A tryptophan on one of the target's helices was the most distinctive residue of the site, which also held glutamates, leucines and a tyrosine. The target was an ATP-binding protein from an unclassified Synechococcus, possibly just one domain of it, and the binder was a 121-residue nanobody. All structures and binding effects described here came from computation, not from measurement.

Target sequence: MRDSIGGKELGSIEAPASMDQWDHFIDFATEHIHRVIADESRAYKLKLAYEELISNIIRAANANKSVADKDAKLAVSLMLRNEDGEPWLVLRTSDTGIQFNPNFNQGPPFDTNQPVHERKIGGLGIFLIEQSVDKVSYDWINGNNVYELCMACNPEVVKQP

Starting nanobody: QVQLQESGGGLEQPGGSLRLSCATSGVSSDIRLMGWYRQAPGKQRELVATFYRGAEDLYADFVEGRFTISRDNAKNTVYLQMNGLRPEDTAVYYCHARALDRRDGGMYHYWGQGTQVTVSS

Predicted structure:
């Protein structure tokens, strides 16, 4: 598991997976991403991928569910992870919604005894996520969907003041 | 639900200028981002410039300070001022919008039909 490698948490937020929390999730990412990624183009791409992912998670958490499922939780963590001397920025989401694998790079199968709800993602949305970051993954861990968006933190240095 | 209409393309000489406009219309959408992409024959569509709601403008490296994106909030119109045009700027320029539909939580992508920019001596 990539989370077993360890890393330094740079920020986190947890709230209901609902549209009334949208601005809080977006403000969190906007604030933290630009503080860590000096390359504006890469920071922008990560923000775009994040927004697509959060939209999909919130939509899936509210799809085809009872009133009790309206309380699904979404946790977001931004972490700095060191792999073989290279720093990686990892944006990790964990949600308690219905199990959903978006099939990034032909991801592994889910628990076959539970139905998999397909999230409504336009082909451009999944494509944007995959093309905007260096690595993307999905896992089902302890009853949560876990997504990771990863960017190598070794961009060419933009001139600093 | 969001409709985009580009205008302002045309034929120009190297070093010339053009101003592209993108007007938006539609209902019940929270436009998160507007911007310009371009596509030259045989190439993939590439980002030119973006205007992100509540944040900074972003320009592709090839713009090199020659283009400026701007927005008229009262008209929901985004402009691309293109100066110092070069033959390699020849492409179809597309307006792009990302809009959040707060009714269903979906992030939707909208494109205009494009406006041709041709730079030749």
């Amino acid at each position: 598991m990539r989370d077993s490698i360890g890393g330094k948490e740079l920020g986190s937020i947890e709230a209901p997976a609902s549209m009334d929390q949208w601005d809080h999730f977006i403000d969190f990412a906007t604030e933290h991403i630009h503080r860590v990624i000096a390359d504006e183009s890469r920071a922008y791409k990560l923000k775009l991928a994040y927004e697509e992912l959060i939209s999909n998670i919130i939509r899936a958490a509210n799809a085809n569910k009872s009133v009790a499922d309206k309380d699904a939780k979404l946790a977001v963590s931004l972490m700095l992870r060191n792999e073989d001397g290279e720093p990686w920025l990892v944006l990790r989401t964990s949600d308690t919604g219905i199990q959903f694998n978006p099939n990034f790079n032909q991801g592994p199968p889910f628990d076959t005894n539970q139905p998999v709800h397909e999230r409504k993602i336009g082909g451009l949305g999944i494509f944007l996520i995959e093309q905007s970051v260096d690595k993307v993954s999905y896992d089902w861990i302890n009853g949560n969907n876990v997504y990771e968006l990863c960017m190598a933190c070794n961009p060419e240095v933009v001139k600093q003041p | 639900q969001v409709q985009l209409q580009e205008s302002g393309g045309g034929l120009e000489q190297p070093g010339g200028s053009l101003r592209l406009s993108c007007a938006t219309s539609g209902v019940s959408s929270d436009i998160r981002l507007m911007g310009w992409y371009r596509q030259a024959p045989g190439k993939q569509r590439e980002l030119v410039a973006t205007f992100y709601r509540g944040a900074e403008d972003l320009y592709a490296d090839f713009v090199e300070g020659r283009f400026t994106i701007s927005r008229d909030n009262a008209k929901n119109t985004v402009y691309l001022q293109m100066n110092g045009l070069r033959p390699e700027d020849t492409a179809v320029y597309y307006c792009h919008a990302r809009a959040l539909d707060r009714r269903d939580g979906g992030m939707y992508h909208y494109w205009g039909q494009g406006t041709q920019v041709t730079v030749s001596s």

Residues were numbered sequentially along each chain, not by an antibody scheme. Every mutation was made in the nanobody and compared with the baseline, meaning the best design up to that point.

## Mutant 1: M107F

The computed result for M107F was weaker binding. It put a rigid aromatic ring in place of a flexible methionine in CDR3. Neither the starting design nor the mutant could be placed reliably on the target, so no contact explained the drop.

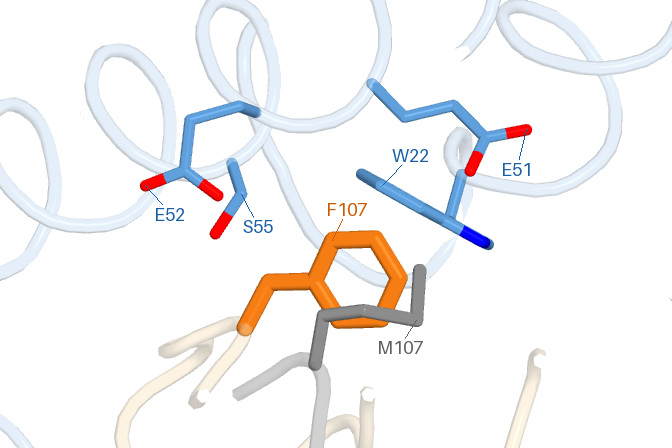
M107F is shown near Trp22, Glu51, Glu52 and Ser55, with the old side chain gray, the new one orange and target residues blue. These views use one predicted model apiece and draw its polar contacts as dashes; the text goes by what most predictions agree on, which may be fewer bonds.

## Mutant 2: T50M and R102A

T50M with R102A was a probable impairment. The pair lengthened a CDR2 side chain and removed a positive charge from CDR3. The binding mode remained uncertain, and neither mutation could be singled out.

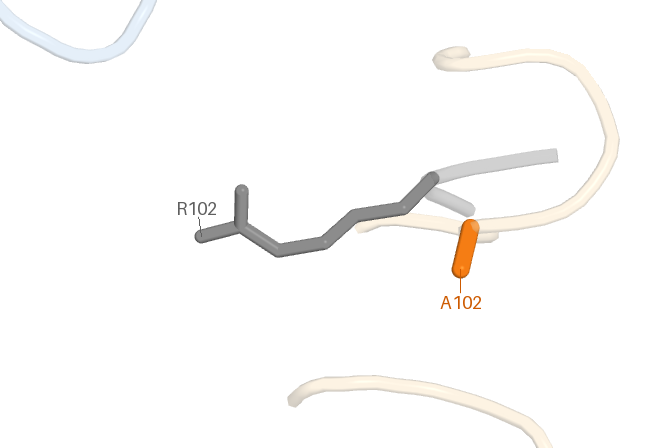
R102A is shown with the old binder laid onto the new pose and no target residue close enough to draw.

## Mutant 3: E56K and G106Q

E56K with G106Q probably made a better binder. A defined pose emerged, in which CDR3's Gln106 lay against target Arg59 and hydrogen-bonded to it, while CDR2's Lys56 found no lasting partner. The new amide may have helped, as may the charge reversal near an acidic surface, but neither was tested alone. Both entered the baseline.

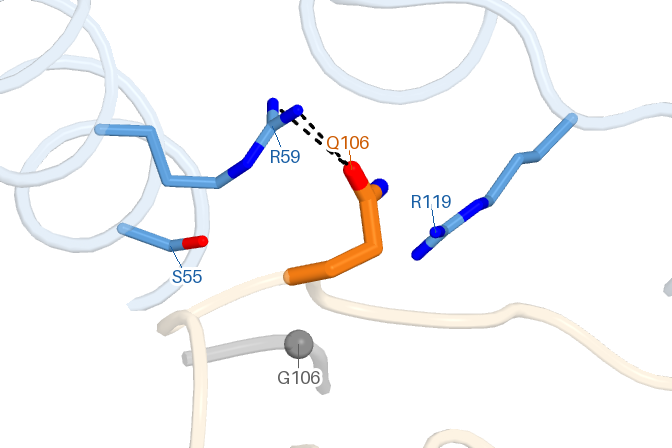
G106Q is shown with target Ser55, Arg59 and Arg119.

## Mutant 4: L33D

The L33D form was predicted to perform far better than the baseline. In CDR1, Leu33 had rested on target Leu48, whereas Asp33 met target Tyr44 and hydrogen-bonded to it. The pose shifted: binder Leu47 also reached Tyr44, and binder Leu58 traded target Ser41 for Glu40. A directional bond to the tyrosine may have seated the nanobody better than the hydrophobic contact had. L33D was kept.

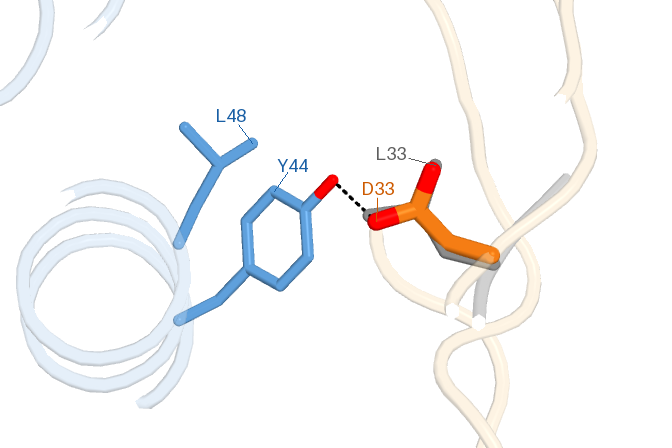
L33D is shown with target Tyr44 and Leu48.

## Mutant 5: Y52R and H109V

With Y52R and H109V, the binder ended up with worse predicted binding. CDR2's Tyr52 had lain along target Tyr44, Lys47 and Glu51, hydrogen-bonding to the last. Arginine kept only Tyr44 of these and added a salt bridge to target Glu40. In CDR3, His109 had hydrogen-bonded to target Glu52 and touched Leu128, but valine merely grazed Ile121. The new bridge apparently could not offset the combined losses.

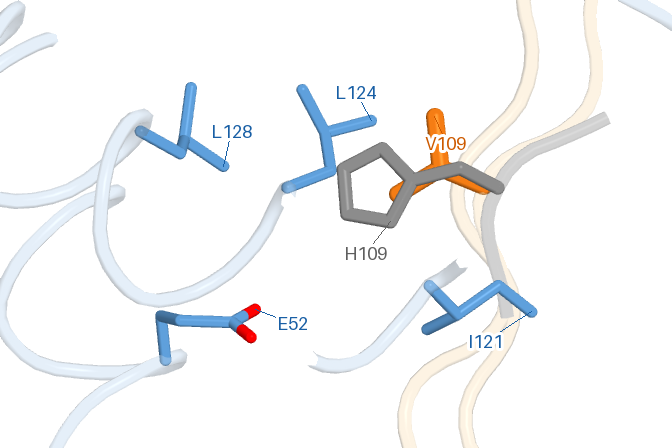
H109V is shown with target Glu52, Ile121, Leu124 and Leu128.

## Mutant 6: M107N

Much weaker binding was computed for M107N. Binder Met107 had stretched across target Glu51, Glu52 and Ser55. The shorter asparagine kept Glu52 and hydrogen-bonded to the backbone of Glu51, but lost Ser55. Nonpolar coverage of this helix seemed to be worth more than the added bond.

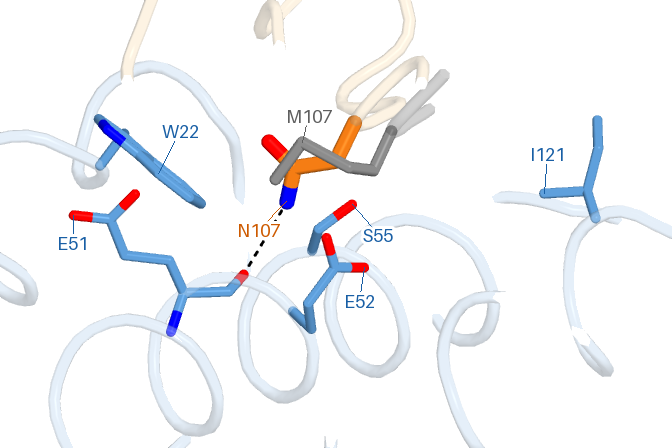
M107N is shown with target Trp22, Glu51, Glu52, Ser55 and Ile121.

## Mutant 7: M107K

M107K was a probable large impairment. Methionine's contacts with target Glu51, Glu52 and Ser55 gave way to a complex with no dependable pose. Lysine might have looked suited to the glutamates, but with phenylalanine and asparagine also scoring as losses, the position appeared to prefer a flexible, nonpolar chain.

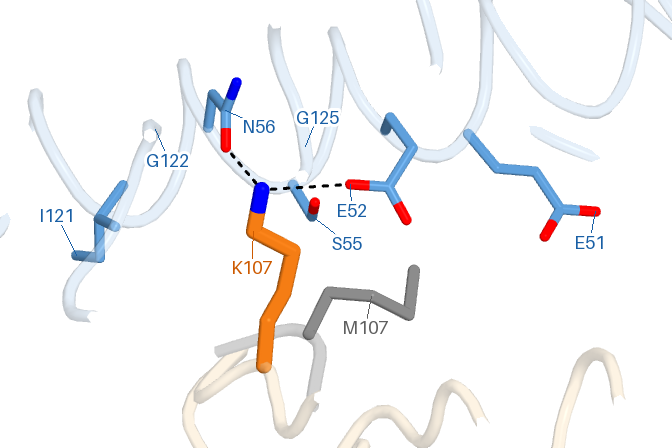
M107K is shown with target residues including Glu51, Glu52, Ser55 and Asn56.

## Mutant 8: H109Y

H109Y was probably a change for the better. Tyrosine preserved histidine's hydrogen bond to target Glu52 and its contact with Leu128, and also pressed against Glu52 and Leu124. Its larger ring plausibly covered the leucines while still offering a hydrogen-bond donor.

Elsewhere, binder Arg32 settled against target Glu51 and binder Leu58 regained Ser41, while binder Arg102 left Met19 and binder Met107 left Glu51. This mutant became the baseline.

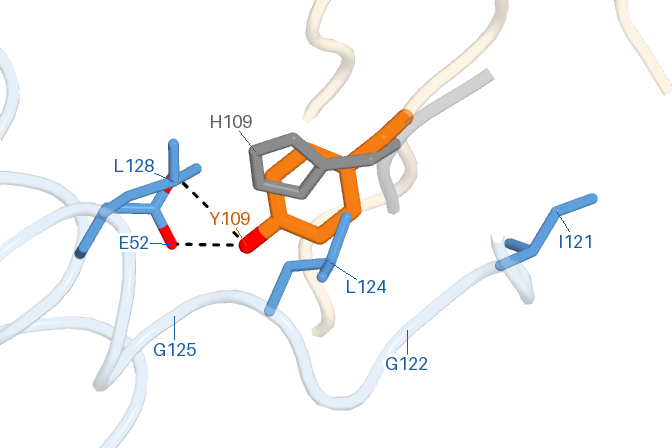
H109Y is shown with target residues including Glu52, Leu124 and Leu128.

## Mutant 9: G105A

The G105A form was modelled on a par with the baseline. The backbone hydrogen bond from this CDR3 position moved from target Ser55 to Arg59, and alanine touched Met19, Ser55, Ile58 and Arg59. Binder Arg102 regained target Met19, but binder Asp61 came near the like-charged target Asp39. Gains and costs may have cancelled, and glycine stayed.

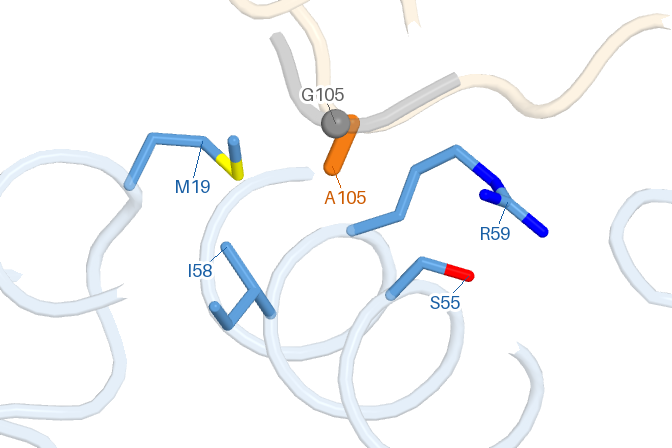
G105A is shown with target Met19, Ser55, Ile58 and Arg59.

## Mutant 10: R32V

As for R32V, the binder was expected to bind worse. CDR1's Arg32 had leaned on target Trp22 and Glu51 and formed a salt bridge with the latter, while valine only brushed Glu51. The pose moved, separating binder Arg98 and Met107 from target Glu52 and bringing binder Asp61 near target Asp39. A new bridge from binder Arg53 to target Asp23 evidently did not compensate.

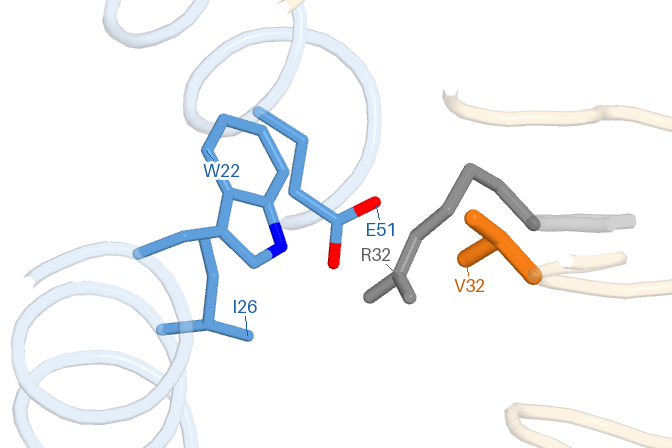
R32V is shown with target Trp22, Ile26 and Glu51.

## Mutant 11: R103D

Computed binding was essentially unaltered by R103D. Arginine and aspartate at this CDR3 position both only skimmed target Met19, which probably explained why even a charge reversal mattered so little. The baseline stood.

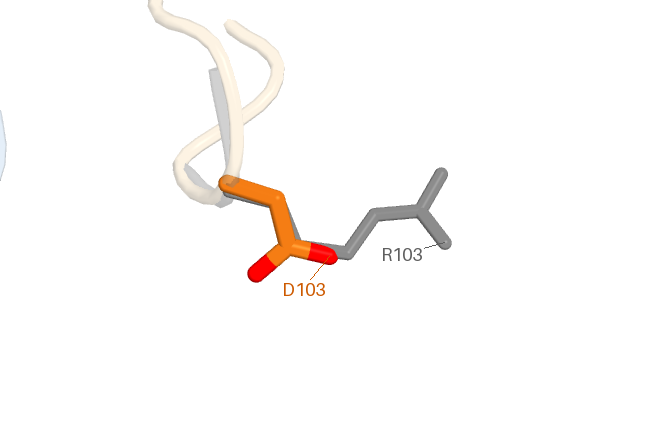
R103D is shown with no target residue near enough to draw.

## Mutant 12: D33L and Y108H

D33L with Y108H amounted to a probable severe impairment. Binder position 33 gave up its hydrogen bond to target Tyr44 and returned to Leu48, and binder Arg32 and Arg98 loosened their hold on target Glu51. CDR3 position 108 made no consistent contact as either residue. Given the large gain from L33D alone, the reversal was the likelier cause, although Y108H was never isolated.

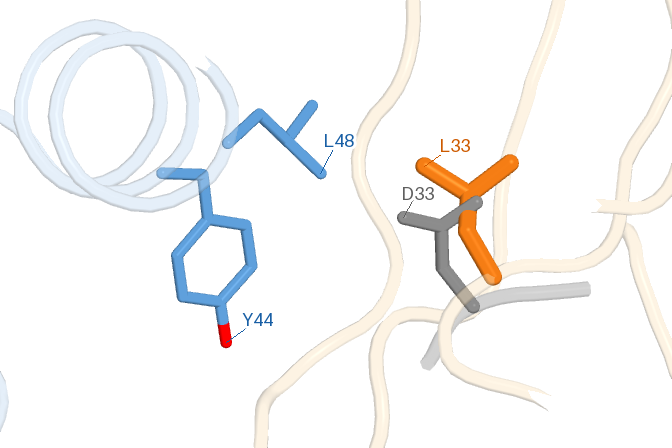
D33L is shown with target Tyr44 and Leu48.

## Mutant 13: L100Y

L100Y probably made a far worse binder. CDR3's Leu100 had nestled against target Met19 and Trp22. Tyrosine kept Trp22 but swapped Met19 for Ser55, and binder Gly105 lost its backbone hydrogen bond to that serine. Although binder Met107 picked up target Trp22 and Glu51, the bulkier, more polar ring seemed a poor fit for this hydrophobic patch.

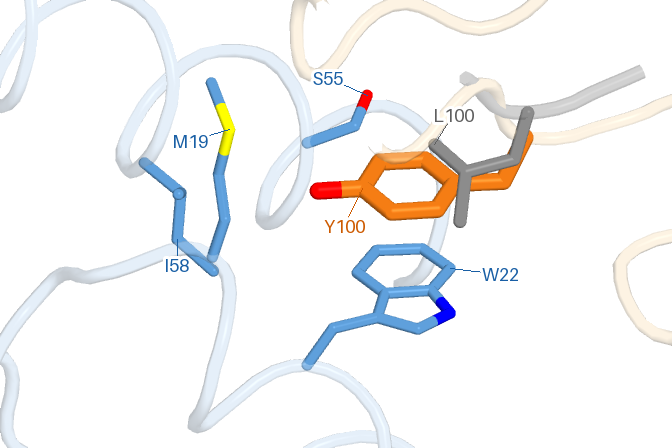
L100Y is shown with target Met19, Trp22, Ser55 and Ile58.

## Mutant 14: R98D and D104L

The form carrying R98D and D104L was predicted to perform much worse than the baseline. CDR3's Arg98 had lain on target Leu48 and formed salt bridges with Glu51 and Glu52. Aspartate lost those bridges, scarcely reached Tyr44 and Leu48, and the pose shifted. Binder position 104 was marginal to the interface before and after. A negative charge facing the glutamates was the more plausible cause, though the mutations were only tested together.

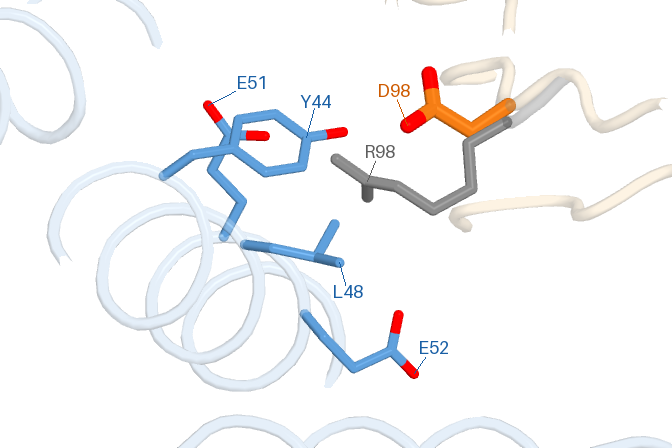
R98D is shown with target Tyr44, Leu48, Glu51 and Glu52.

## Mutant 15: R32F

R32F left the binder with far worse predicted binding. Phenylalanine still touched target Trp22 and Glu51 but could not form arginine's salt bridge. As with valine, the pose moved, binder Arg98 and Met107 lost target Glu52, and binder Asp61 approached target Asp39. Together the two mutants suggested that the charge held this region in place and that bulk could not substitute.

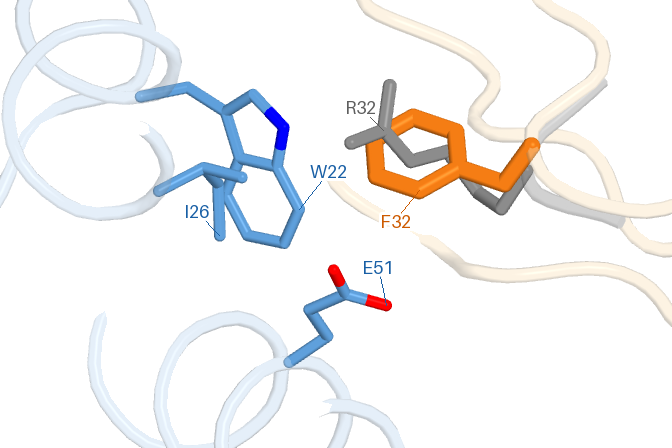
R32F is shown with target Trp22, Ile26 and Glu51.

## Mutant 16: Y109L

The calculation for Y109L gave markedly weaker binding. Leucine kept target Leu124, reached Ile121 and made a backbone-to-backbone hydrogen bond with Arg119, but lost tyrosine's grip on Glu52 and Leu128. Binder Met107 also parted from Glu52. Like the earlier valine, leucine had no side-chain donor for that glutamate, which may have been the key deficit.

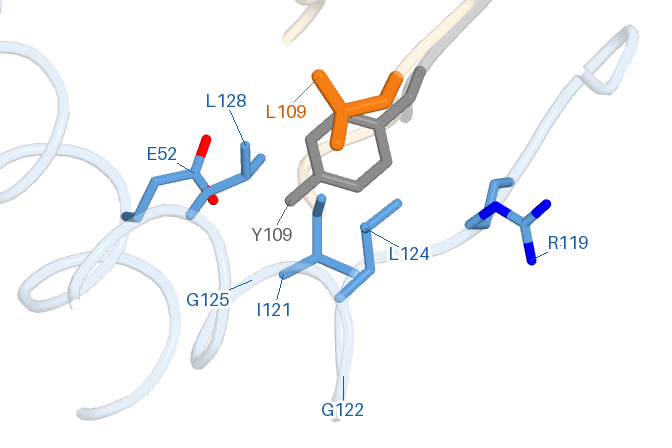
Y109L is shown with target residues including Glu52, Arg119, Ile121, Leu124 and Leu128.

## Mutant 17: R103K

R103K was a probable wash and was not carried forward. Lysine, like arginine and aspartate, made only glancing contact with target Met19, consistent with a position at the rim of the interface.

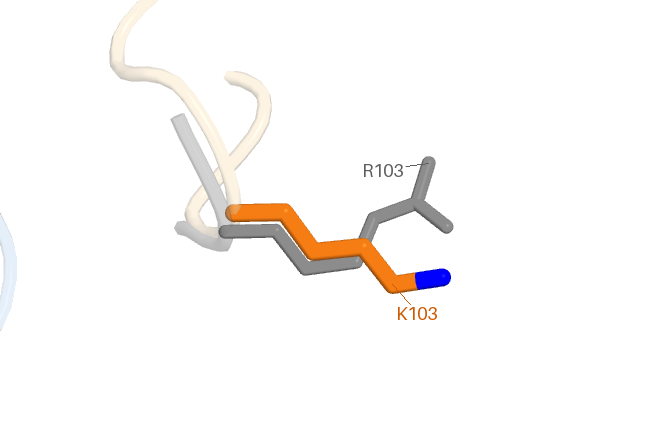
R103K is shown with no target residue within drawing range.

## Mutant 18: S28T and G105A

S28T with G105A was probably a neutral change. CDR1 position 28 had no stable contact either way. Binder Ala105 again touched target Met19, Ser55, Ile58 and Arg59, with its backbone bond moving from Ser55 to Arg59, while binder Gln106 lost its own hydrogen bond to Arg59. The extra contacts again brought no net gain, and the baseline remained.

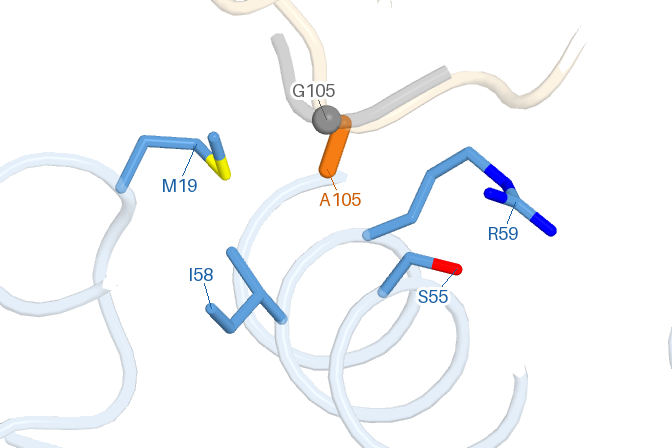
G105A is shown with target Met19, Ser55, Ile58 and Arg59.

## What the predictions favored

The best design was mutant 8, carrying L33D, E56K, G106Q and H109Y. It had a confidently modelled interface and far better predicted binding than the start.

Final nanobody: QVQLQESGGGLEQPGGSLRLSCATSGVSSDIRDMGWYRQAPGKQRELVATFYRGAKDLYADFVEGRFTISRDNAKNTVYLQMNGLRPEDTAVYYCHARALDRRDGQMYYYWGQGTQVTVSS

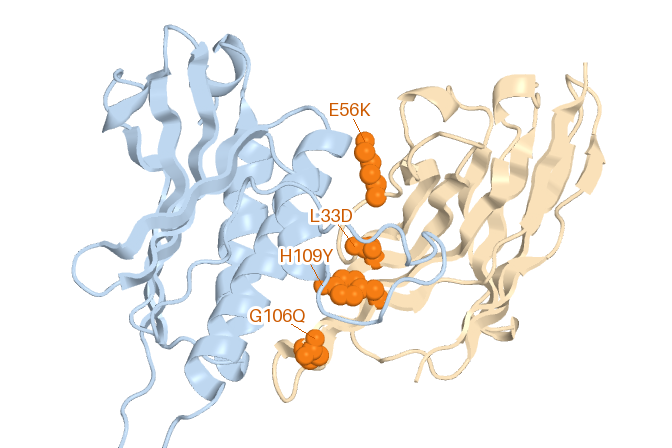
The final complex is shown with the target pale blue, the binder pale orange and side chains that differ from the start as orange spheres.

The predictions favored a binder that met target Glu51 and Glu52 with positive charges and hydrogen-bond donors while covering the hydrophobic residues around them. Binder Arg32 and Arg98 supplied the salt bridges, and binder Tyr52 and Tyr109 the hydrogen bonds, with Tyr109 also covering target Leu124 and Leu128. The evidence was direct for positions 32 and 109, but came only from paired mutations for 52 and 98.

Target Tyr44 favored a small hydrogen-bonding partner, binder Asp33, with binder Thr50, Tyr52 and Leu58 around it. Target Met19 and Trp22 suited the compact, aliphatic Leu100, and binder position 107 did best with flexible methionine. At the edge, binder Gly105, Gln106 and Arg102 bonded to target Ser55, Arg59 and Asp23, respectively, while binder positions 103 and 105 tolerated the substitutions tried.

The changes to avoid, as predicted, were hydrophobic replacements for binder Arg32 or Asp33, aliphatic residues at 109, tyrosine at 100, aromatic, polar or charged replacements for Met107, and probably an acid at 98. New contacts did not make up for losing the bonds to the target's central glutamates.